The target is YdaS, a DNA-binding transcriptional regulator of the Cro superfamily from Herbaspirillum. Its binding site combines helices with adjoining loops, and offers both hydrophobic and charged side chains. The binder is a nanobody of 121 residues.

Target sequence: MTLLQFLNSLSPESRARLAVHCETSFEYLRQIGYGNRPCSPKIAVCIERESGGIITRKSLFPNDWEKVWPELAVEELSSRSELG

Starting nanobody: QVQLVESGGGLVQAGGSLRLSCAASGYTSSDYNFGWFRQAPGKEREGVAAMLYDGDNILYADSVKGRFTISRDKGKNTVYLQMDSLKPEDTATYYCAATVYISGGGFTYQWGQGTQVTVSS

In silico complex, binder last:
């Protein structure tokens, strides 16, 4: 699922809630989805949280996530419940 | 604190069905998004289905859309994943998770222990 697909799936009420929670406009989020605006780390955290993990910070920062969130690489190794 | 326990995994032939359950204890209300995730050997964990905003929105990964259905039992704090038309590429450990809001705009995952799903060709 892409960011645009996620955004387009939301009801008008959920779109407003997402914009408030991410402290931005829904149109700015759509522009990120089109590739017309950069995604900030703050917005990436919000998108992952608000999509229940379907859209991830790693997917929004495919080249840079290890530099921005080095703890994500470590966390994959640290918990038995996460090793499955 | 929310604790999550998955069940219902097993071995099934391609084209078959399984129903996974995720029993939540310590559940306290609508501050959670619930999701099903999977991890195949040598691959990263991926989200496959999510139930957002107390069920107002439901999302599926493209690879499972039309085959998997997330639902909940209103009275039991149990989330289900109905998996139909299973394929060998669906073979993975399946986890349920809650995305729990924390102050300052962050979140954390609360993970279950996982249940194995194996789909033979």
């Amino acid at each position: 699922m892409t960011l645009l697909q996620f955004l387009n799936s939301l009801s008008p009420e959920s779109r407003a809630r997402l914009a408030v929670h991410c402290e931005t406009s829904f149109e700015y989020l759509r522009q990120i989805g089109y590739g017309n605006r950069p995604c900030s780390p703050k917005i990436a955290v919000c998108i992952e949280r608000e999509s229940g993990g379907i859209i991830t910070r790693k997917s929004l920062f495919p080249n840079d996530w290890e530099k921005v969130w080095p703890e994500l690489a470590v966390e994959e190794l640290s918990s038995r419940s996460e090793l499955g | 604190q929310v604790q999550l326990v998955e069940s219902g995994g097993g071995l099934v032939q391609a084209g078959g069905s399984l129903r996974l359950s995720c029993a939540a204890s310590g559940y306290t209300s609508s501050d959670y998004n619930f999701g099903w995730f999977r991890q195949a050997p040598g691959k990263e964990r991926e989200g496959v289905a999510a139930m957002l905003y107390d069920g107002d929105n439901i999302l599926y990964a493209d690879s499972v859309k039309g085959r998997f259905t997330i639902s909940r039992d209103k009275g039991k704090n149990t989330v289900y994943l109905q998996m139909d038309s299973l394929k060998p590429e669906d073979t993975a450990t399946y986890y349920c998770a809650a995305t729990v809001y924390i102050s300052g705009g962050g979140f954390t995952y609360q993970w279950g222990q996982g249940t194995q799903v194996t789909v033979s060709s």

Numbering is sequential along each chain rather than following an antibody scheme. All structures and outcomes here are computed, and none has been confirmed by experiment.

At the start, the nanobody's CDR2 lies against target F6, S51 and I54 and reaches toward target S14 and R17. CDR3 covers the helix bearing target V45, E48, R49 and E50, while framework E44 forms a salt bridge with target K58. Each variant makes swaps in the incumbent, the best design so far, and is compared with it.

The L52F, T99E variant is predicted to bind far less strongly. In the incumbent, CDR2's L52 nestles against target F6, E50 and S51, and CDR3's T99 grazes target R49 and G52. The variant has no reliable pose, so we can only infer that the larger ring or the added charge fits poorly. The starting design stays.

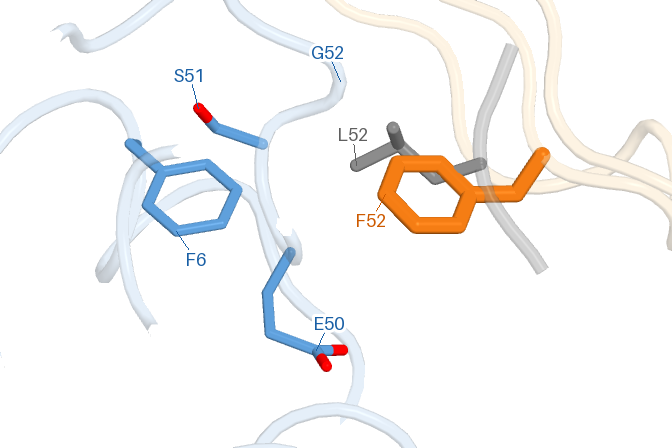
L52F is overlaid on the earlier pose near target F6, E50, S51 and G52, with the old side chain gray, the new one orange and the target's residues blue. The close-ups each come from a single predicted structure, whose polar contacts are dashed; only those that persist from model to model count as bonds in the text.

If we introduce L59E and F107I, what we see is much looser predicted binding. L59 of CDR2 occupies a largely hydrophobic patch formed by target M1, F6, S51 and I54, while F107 of CDR3 rests on target V45, E48, R49 and R57. No dependable pose emerges. Burying a carboxylate is usually costly, and isoleucine lacks the ring's broad face, so either swap could be responsible.

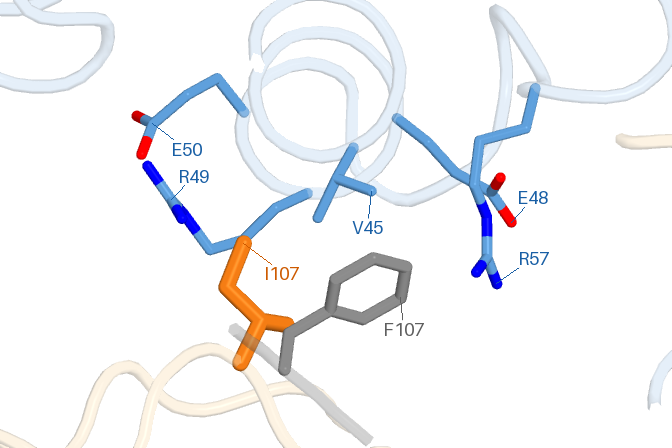
F107I is overlaid on the earlier pose beside target V45, E48, R49 and R57.

It seems that Y53R and I102G, placed in the incumbent, are favorable to predicted binding. In CDR2, Y53 lay against target S14 and R17 and hydrogen-bonded to target E50. Arginine instead forms a salt bridge with that glutamate and a hydrogen bond to target H21, while the neighboring binder D54 gains a salt bridge with target R17. CDR3 position 102 makes no lasting contact before or after. Charge pairing may explain the gain, though neither swap is tested alone. Both are carried forward.

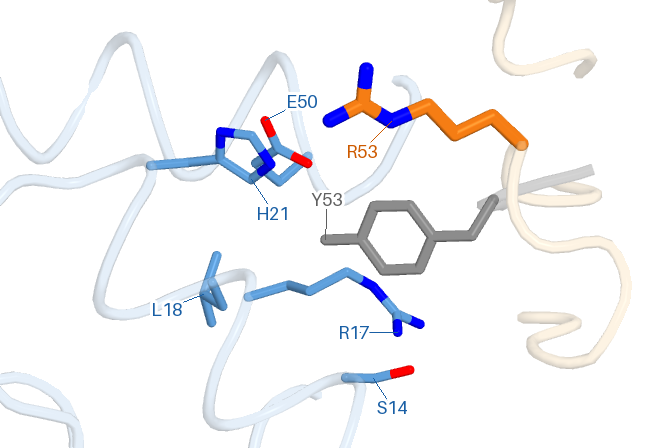
Y53R is shown with target S14, R17, H21 and E50.

The L59F, F107M variant is expected to bind much less strongly. F59 still meets target M1, F6 and I54 but loses target S51, while M107 touches target V45, E48 and R49 just as the ring did. Elsewhere, binder R53 comes close to the like charge of target R17. These modest changes do not fully explain so large a loss, although they suggest that shape matters as well as hydrophobicity.

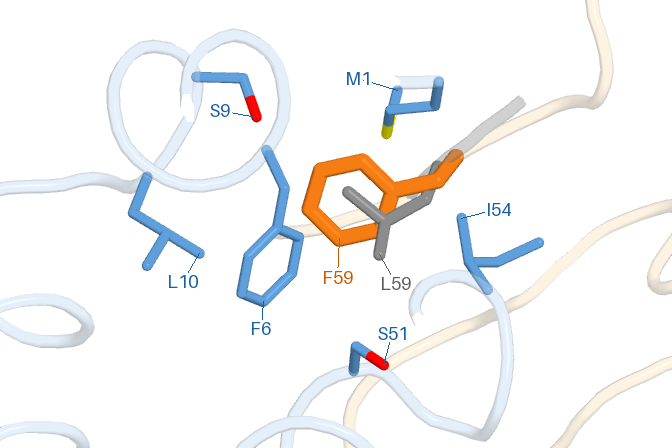
L59F is shown among target M1, F6, S51 and I54.

Introducing I58P and Y101F gives tighter predicted binding. In CDR3, F101 stays against target R49 and E50 but gives up tyrosine's hydrogen bond to the latter, which is evidently dispensable here. Binder position 58 has no lasting contact as either residue, though proline may stiffen CDR2. That loop's hydrogen bonds rearrange: D56 gains bonds to target S14 and the backbone of target S11, while R53, D54 and N57 lose bonds. The credit cannot be divided, and both swaps join the incumbent.

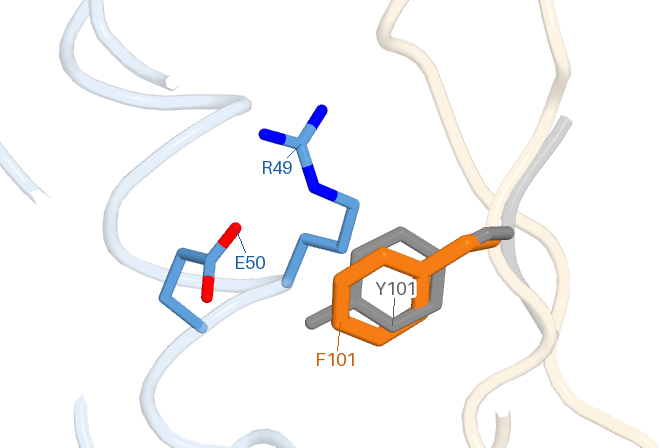
Y101F is shown beside target R49 and E50.

Together, T99G and F101H appear highly unfavorable to modelled binding. In the incumbent, both T99 and F101 lean on target R49, whose long side chain offers a nonpolar stem beneath its charged tip. Glycine removes a side chain, and histidine is smaller and more polar than phenylalanine. Poorer coverage of that stem is a plausible cause, but the variant's placement is too uncertain to tell.

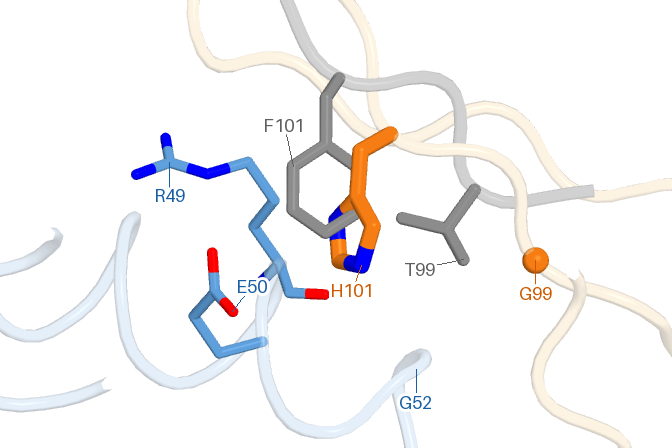
F101H and T99G are shown with target R49, E50 and G52.

The R53Y, D54T variant is predicted to bind more strongly. By now R53 only brushes target H21 and E50, and the restored tyrosine settles against target R17. D54 had a salt bridge with that arginine but also sat near the like charge of target E50, whereas neutral T54 only skims target S14 and R17. Relief of repulsion, together with the ring's contact, may outweigh the lost bridge. This variant becomes the incumbent, showing that a swap from an earlier successful pair can be worth revisiting.

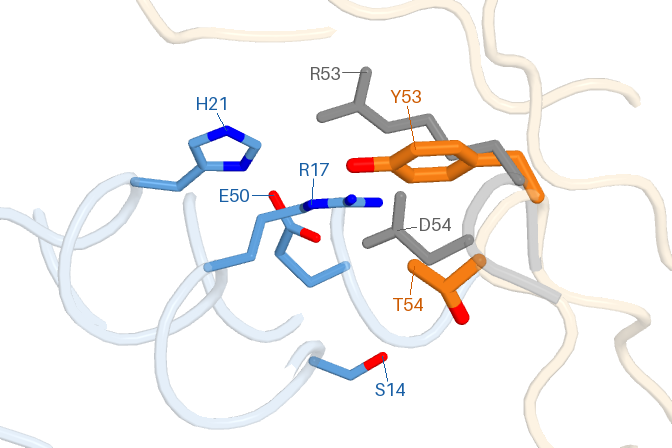
D54T and R53Y are shown near target S14, R17, H21 and E50.

If we introduce L52W and F107M, the model gives far looser binding. L52 touched target S51, whereas tryptophan spreads across target F6, L10, S14, L18 and E50. The pose shifts: M107 leaves target V45 and E48 for H21 and E50, though it keeps R49, and CDR1's N33 loses its hydrogen bond to the target R49 backbone. The bulky indole may win its new contacts by pushing the nanobody out of register.

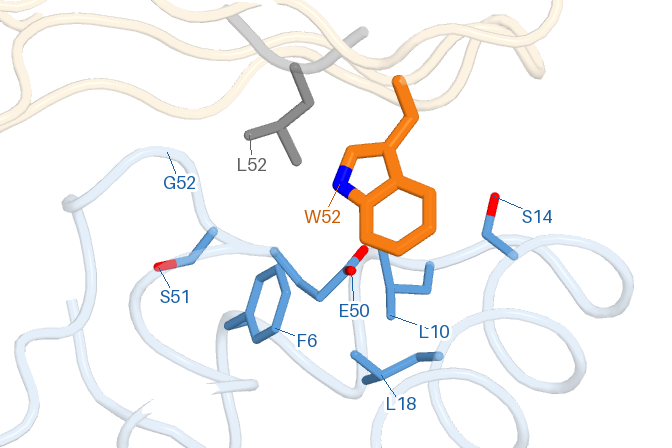
L52W is shown among target F6, L10, S14, L18, E50 and S51.

It seems that L59R and F101Q are very unfavorable to predicted binding. The first puts a charge where leucine meets target M1, F6 and I54, and the second replaces the ring against target R49 and E50 with a polar amide. No trustworthy pose results. Since both charges have now fared poorly at binder position 59, that patch probably prefers a nonpolar partner, although each came with another swap.

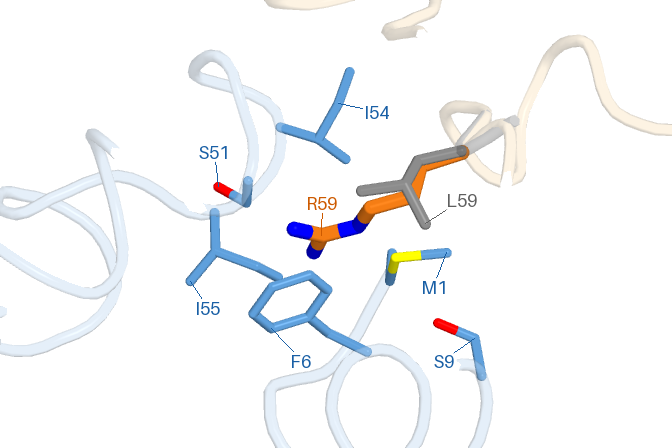
L59R is overlaid on the earlier pose near target M1, F6, S51 and I54.

The L59P, F101L variant is computed to bind far less strongly. Proline retains target M1 and I54 but no longer reaches target F6 or S51. Leucine at 101 keeps target R49 and loses target E50. Both replacements are nonpolar, yet each covers less of the surface, which may account for the decline.

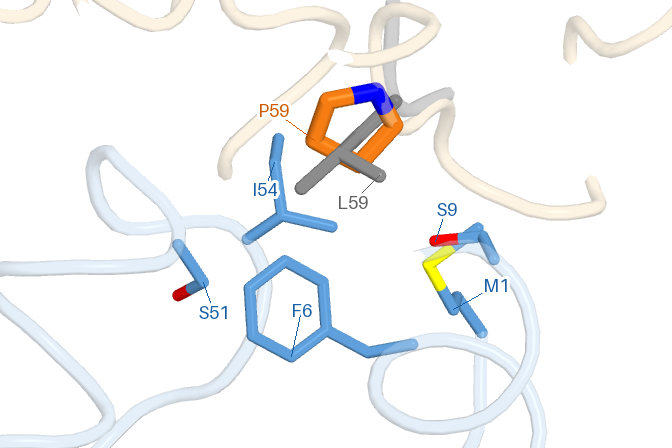
L59P is shown with target M1, F6, S51 and I54.

With L59V and Y109H, we see much looser modelled binding. The shorter valine holds target M1, F6 and I54 but, like phenylalanine and proline, misses target S51. In CDR3, H109 preserves tyrosine's hydrogen bond to target E48 while losing its close fit against target E48 and G53. Keeping a hydrogen bond apparently does not make up for the surface lost at the two positions.

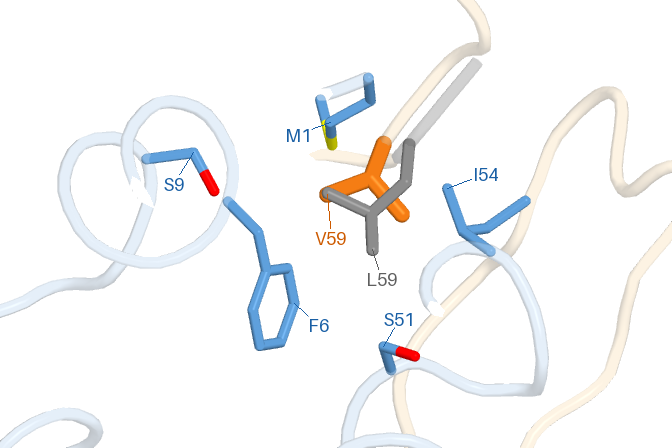
L59V is shown with target M1, F6, S51 and I54.

Placed in the incumbent, N33Y and F101Y seem strongly unfavorable to predicted binding. The compact N33 hydrogen-bonds to the backbone of target R49 and sits against target G52, where a large ring may not fit. The variant cannot be placed with confidence. Tyrosine at 101 was accommodated in earlier designs, so suspicion falls more on N33Y, though it is not isolated.

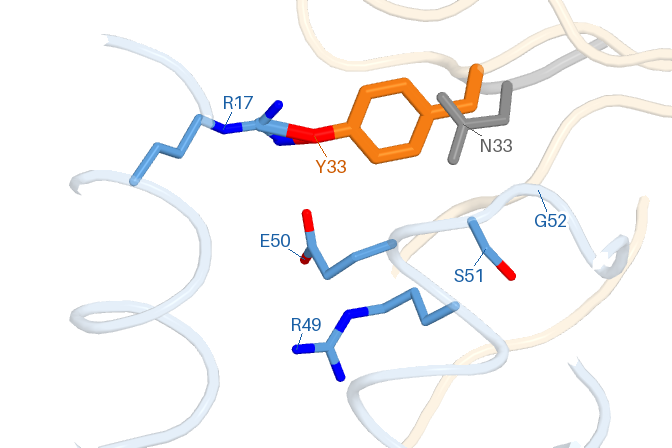
N33Y is shown near target R49, E50, S51 and G52.

The T99D, G106F variant is expected to bind far less strongly. Aspartate touches target R49 as threonine did, but forms no salt bridge. CDR3's G106 lay lightly against target V45 and R49, and phenylalanine finds no stable contact in its place. Binder G105 loses its backbone hydrogen bond to target R49, and F101 slips off target E50. The loop may need glycine's flexibility to follow this helix.

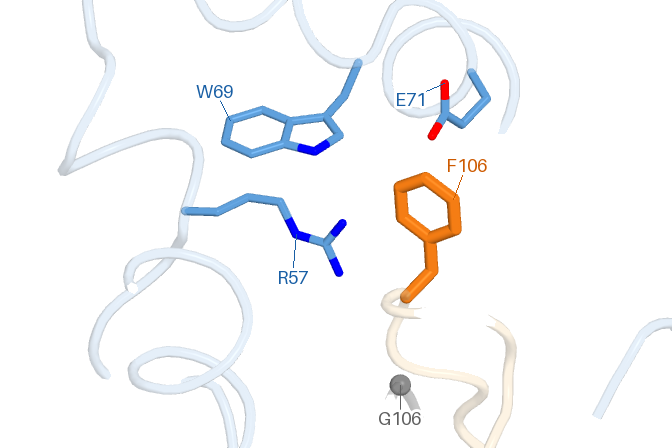
G106F is shown with target R57, W69 and E71, with the old binder laid onto the new pose.

If we introduce N33K and F107Y, predicted binding becomes far looser. Lysine replaces the amide bonded to the target R49 backbone with a long, positive side chain close to that arginine. Tyrosine adds a hydroxyl to the ring lying on target V45, E48 and R49. Crowding or repulsion could be involved, but without a credible pose the cause stays open.

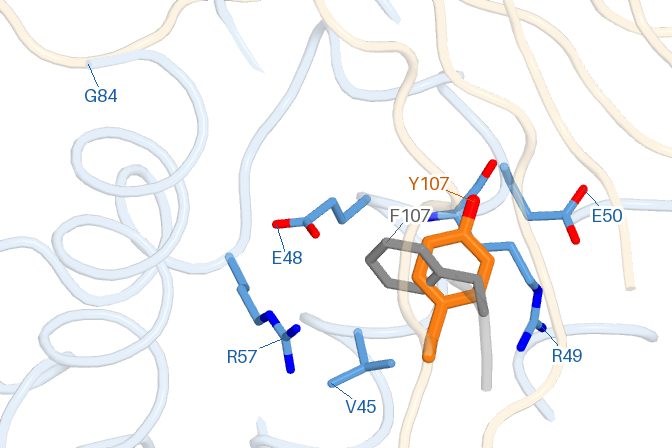
F107Y is shown beside target V45, E48, R49 and R57.

It seems that T99K and F107L are highly unfavorable to computed binding. Lysine brings a positive charge to where threonine touched target R49, and leucine removes the aromatic face from target V45, E48 and R49. The pose is again uncertain. Glycine, acids and now a base have all featured in setbacks at binder position 99, hinting that threonine's compact, neutral shape suits it.

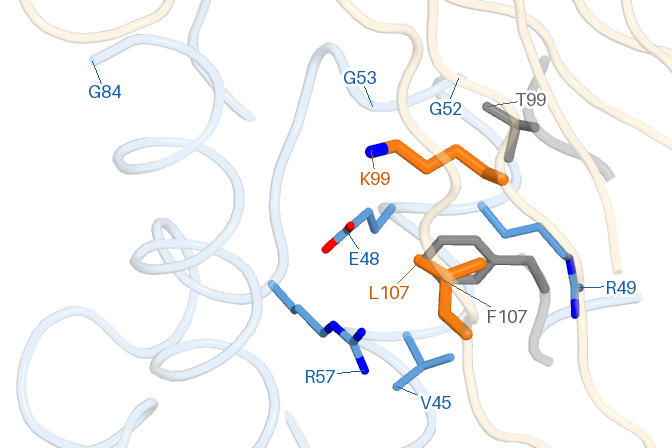
F107L and T99K are shown with target V45, E48, R49 and G52.

The D56T, G106D variant is predicted to bind much less strongly. D56 touches target L10 and hydrogen-bonds to target S11 and S14, an arrangement that the shorter threonine may be unable to reproduce. Aspartate at 106 also restricts the glycine-rich turn beside target V45 and R49. No reliable pose is available to separate these explanations, and the incumbent stands.

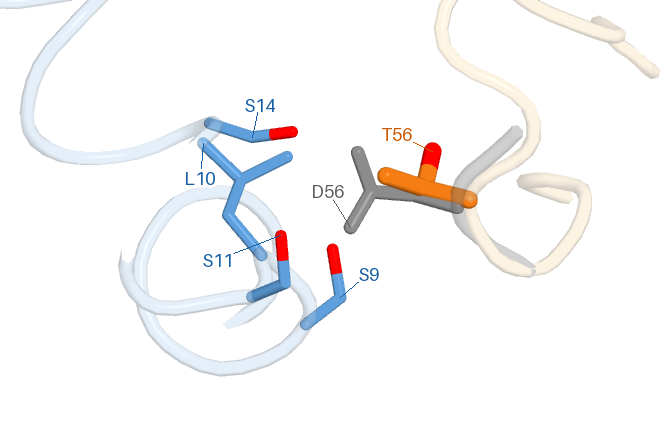
D56T is overlaid on the earlier pose beside target L10, S11 and S14.

The best design overall is thus the one produced by R53Y and D54T. It differs from the start by D54T, I58P, Y101F and I102G, with tyrosine restored at 53. Its modelled interface is confident, and its predicted binding is far better than the starting design's.

Final nanobody: QVQLVESGGGLVQAGGSLRLSCAASGYTSSDYNFGWFRQAPGKEREGVAAMLYTGDNPLYADSVKGRFTISRDKGKNTVYLQMDSLKPEDTATYYCAATVFGSGGGFTYQWGQGTQVTVSS

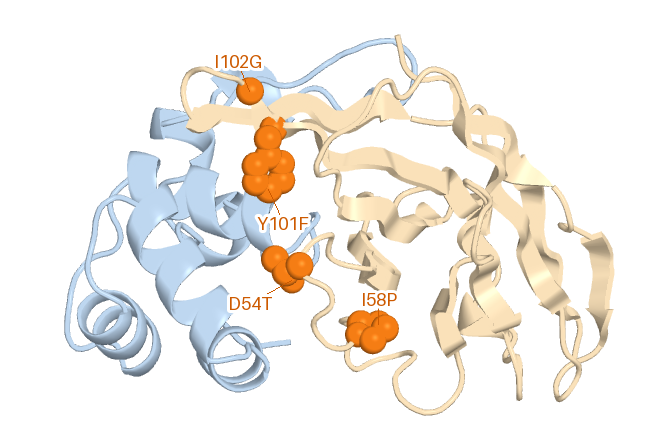
The final complex shows the target in pale blue and the binder in pale orange, with side chains that differ from the start as orange spheres.

Because every swap came paired, the preferences at individual positions remain inferences. Along the target helix from V45 to E50, the predictions favor aromatic coverage by the binder's F101, F107 and Y109, with the last also hydrogen-bonding to target E48. Target R49 is central, and is best met by the compact N33 and T99 and by a flexible G105 and G106 turn. On the patch around target M1, F6, S51 and I54, they favor leucine at binder position 59, with another leucine alongside at 52. At the polar edge, they favor D56 against target S11 and S14, tyrosine at 53 against target R17, and a neutral residue at 54. They disfavor extra bulk at binder positions 33, 52 and 106, charge at 59 or 99, and replacements that shrink the aromatic faces of CDR3.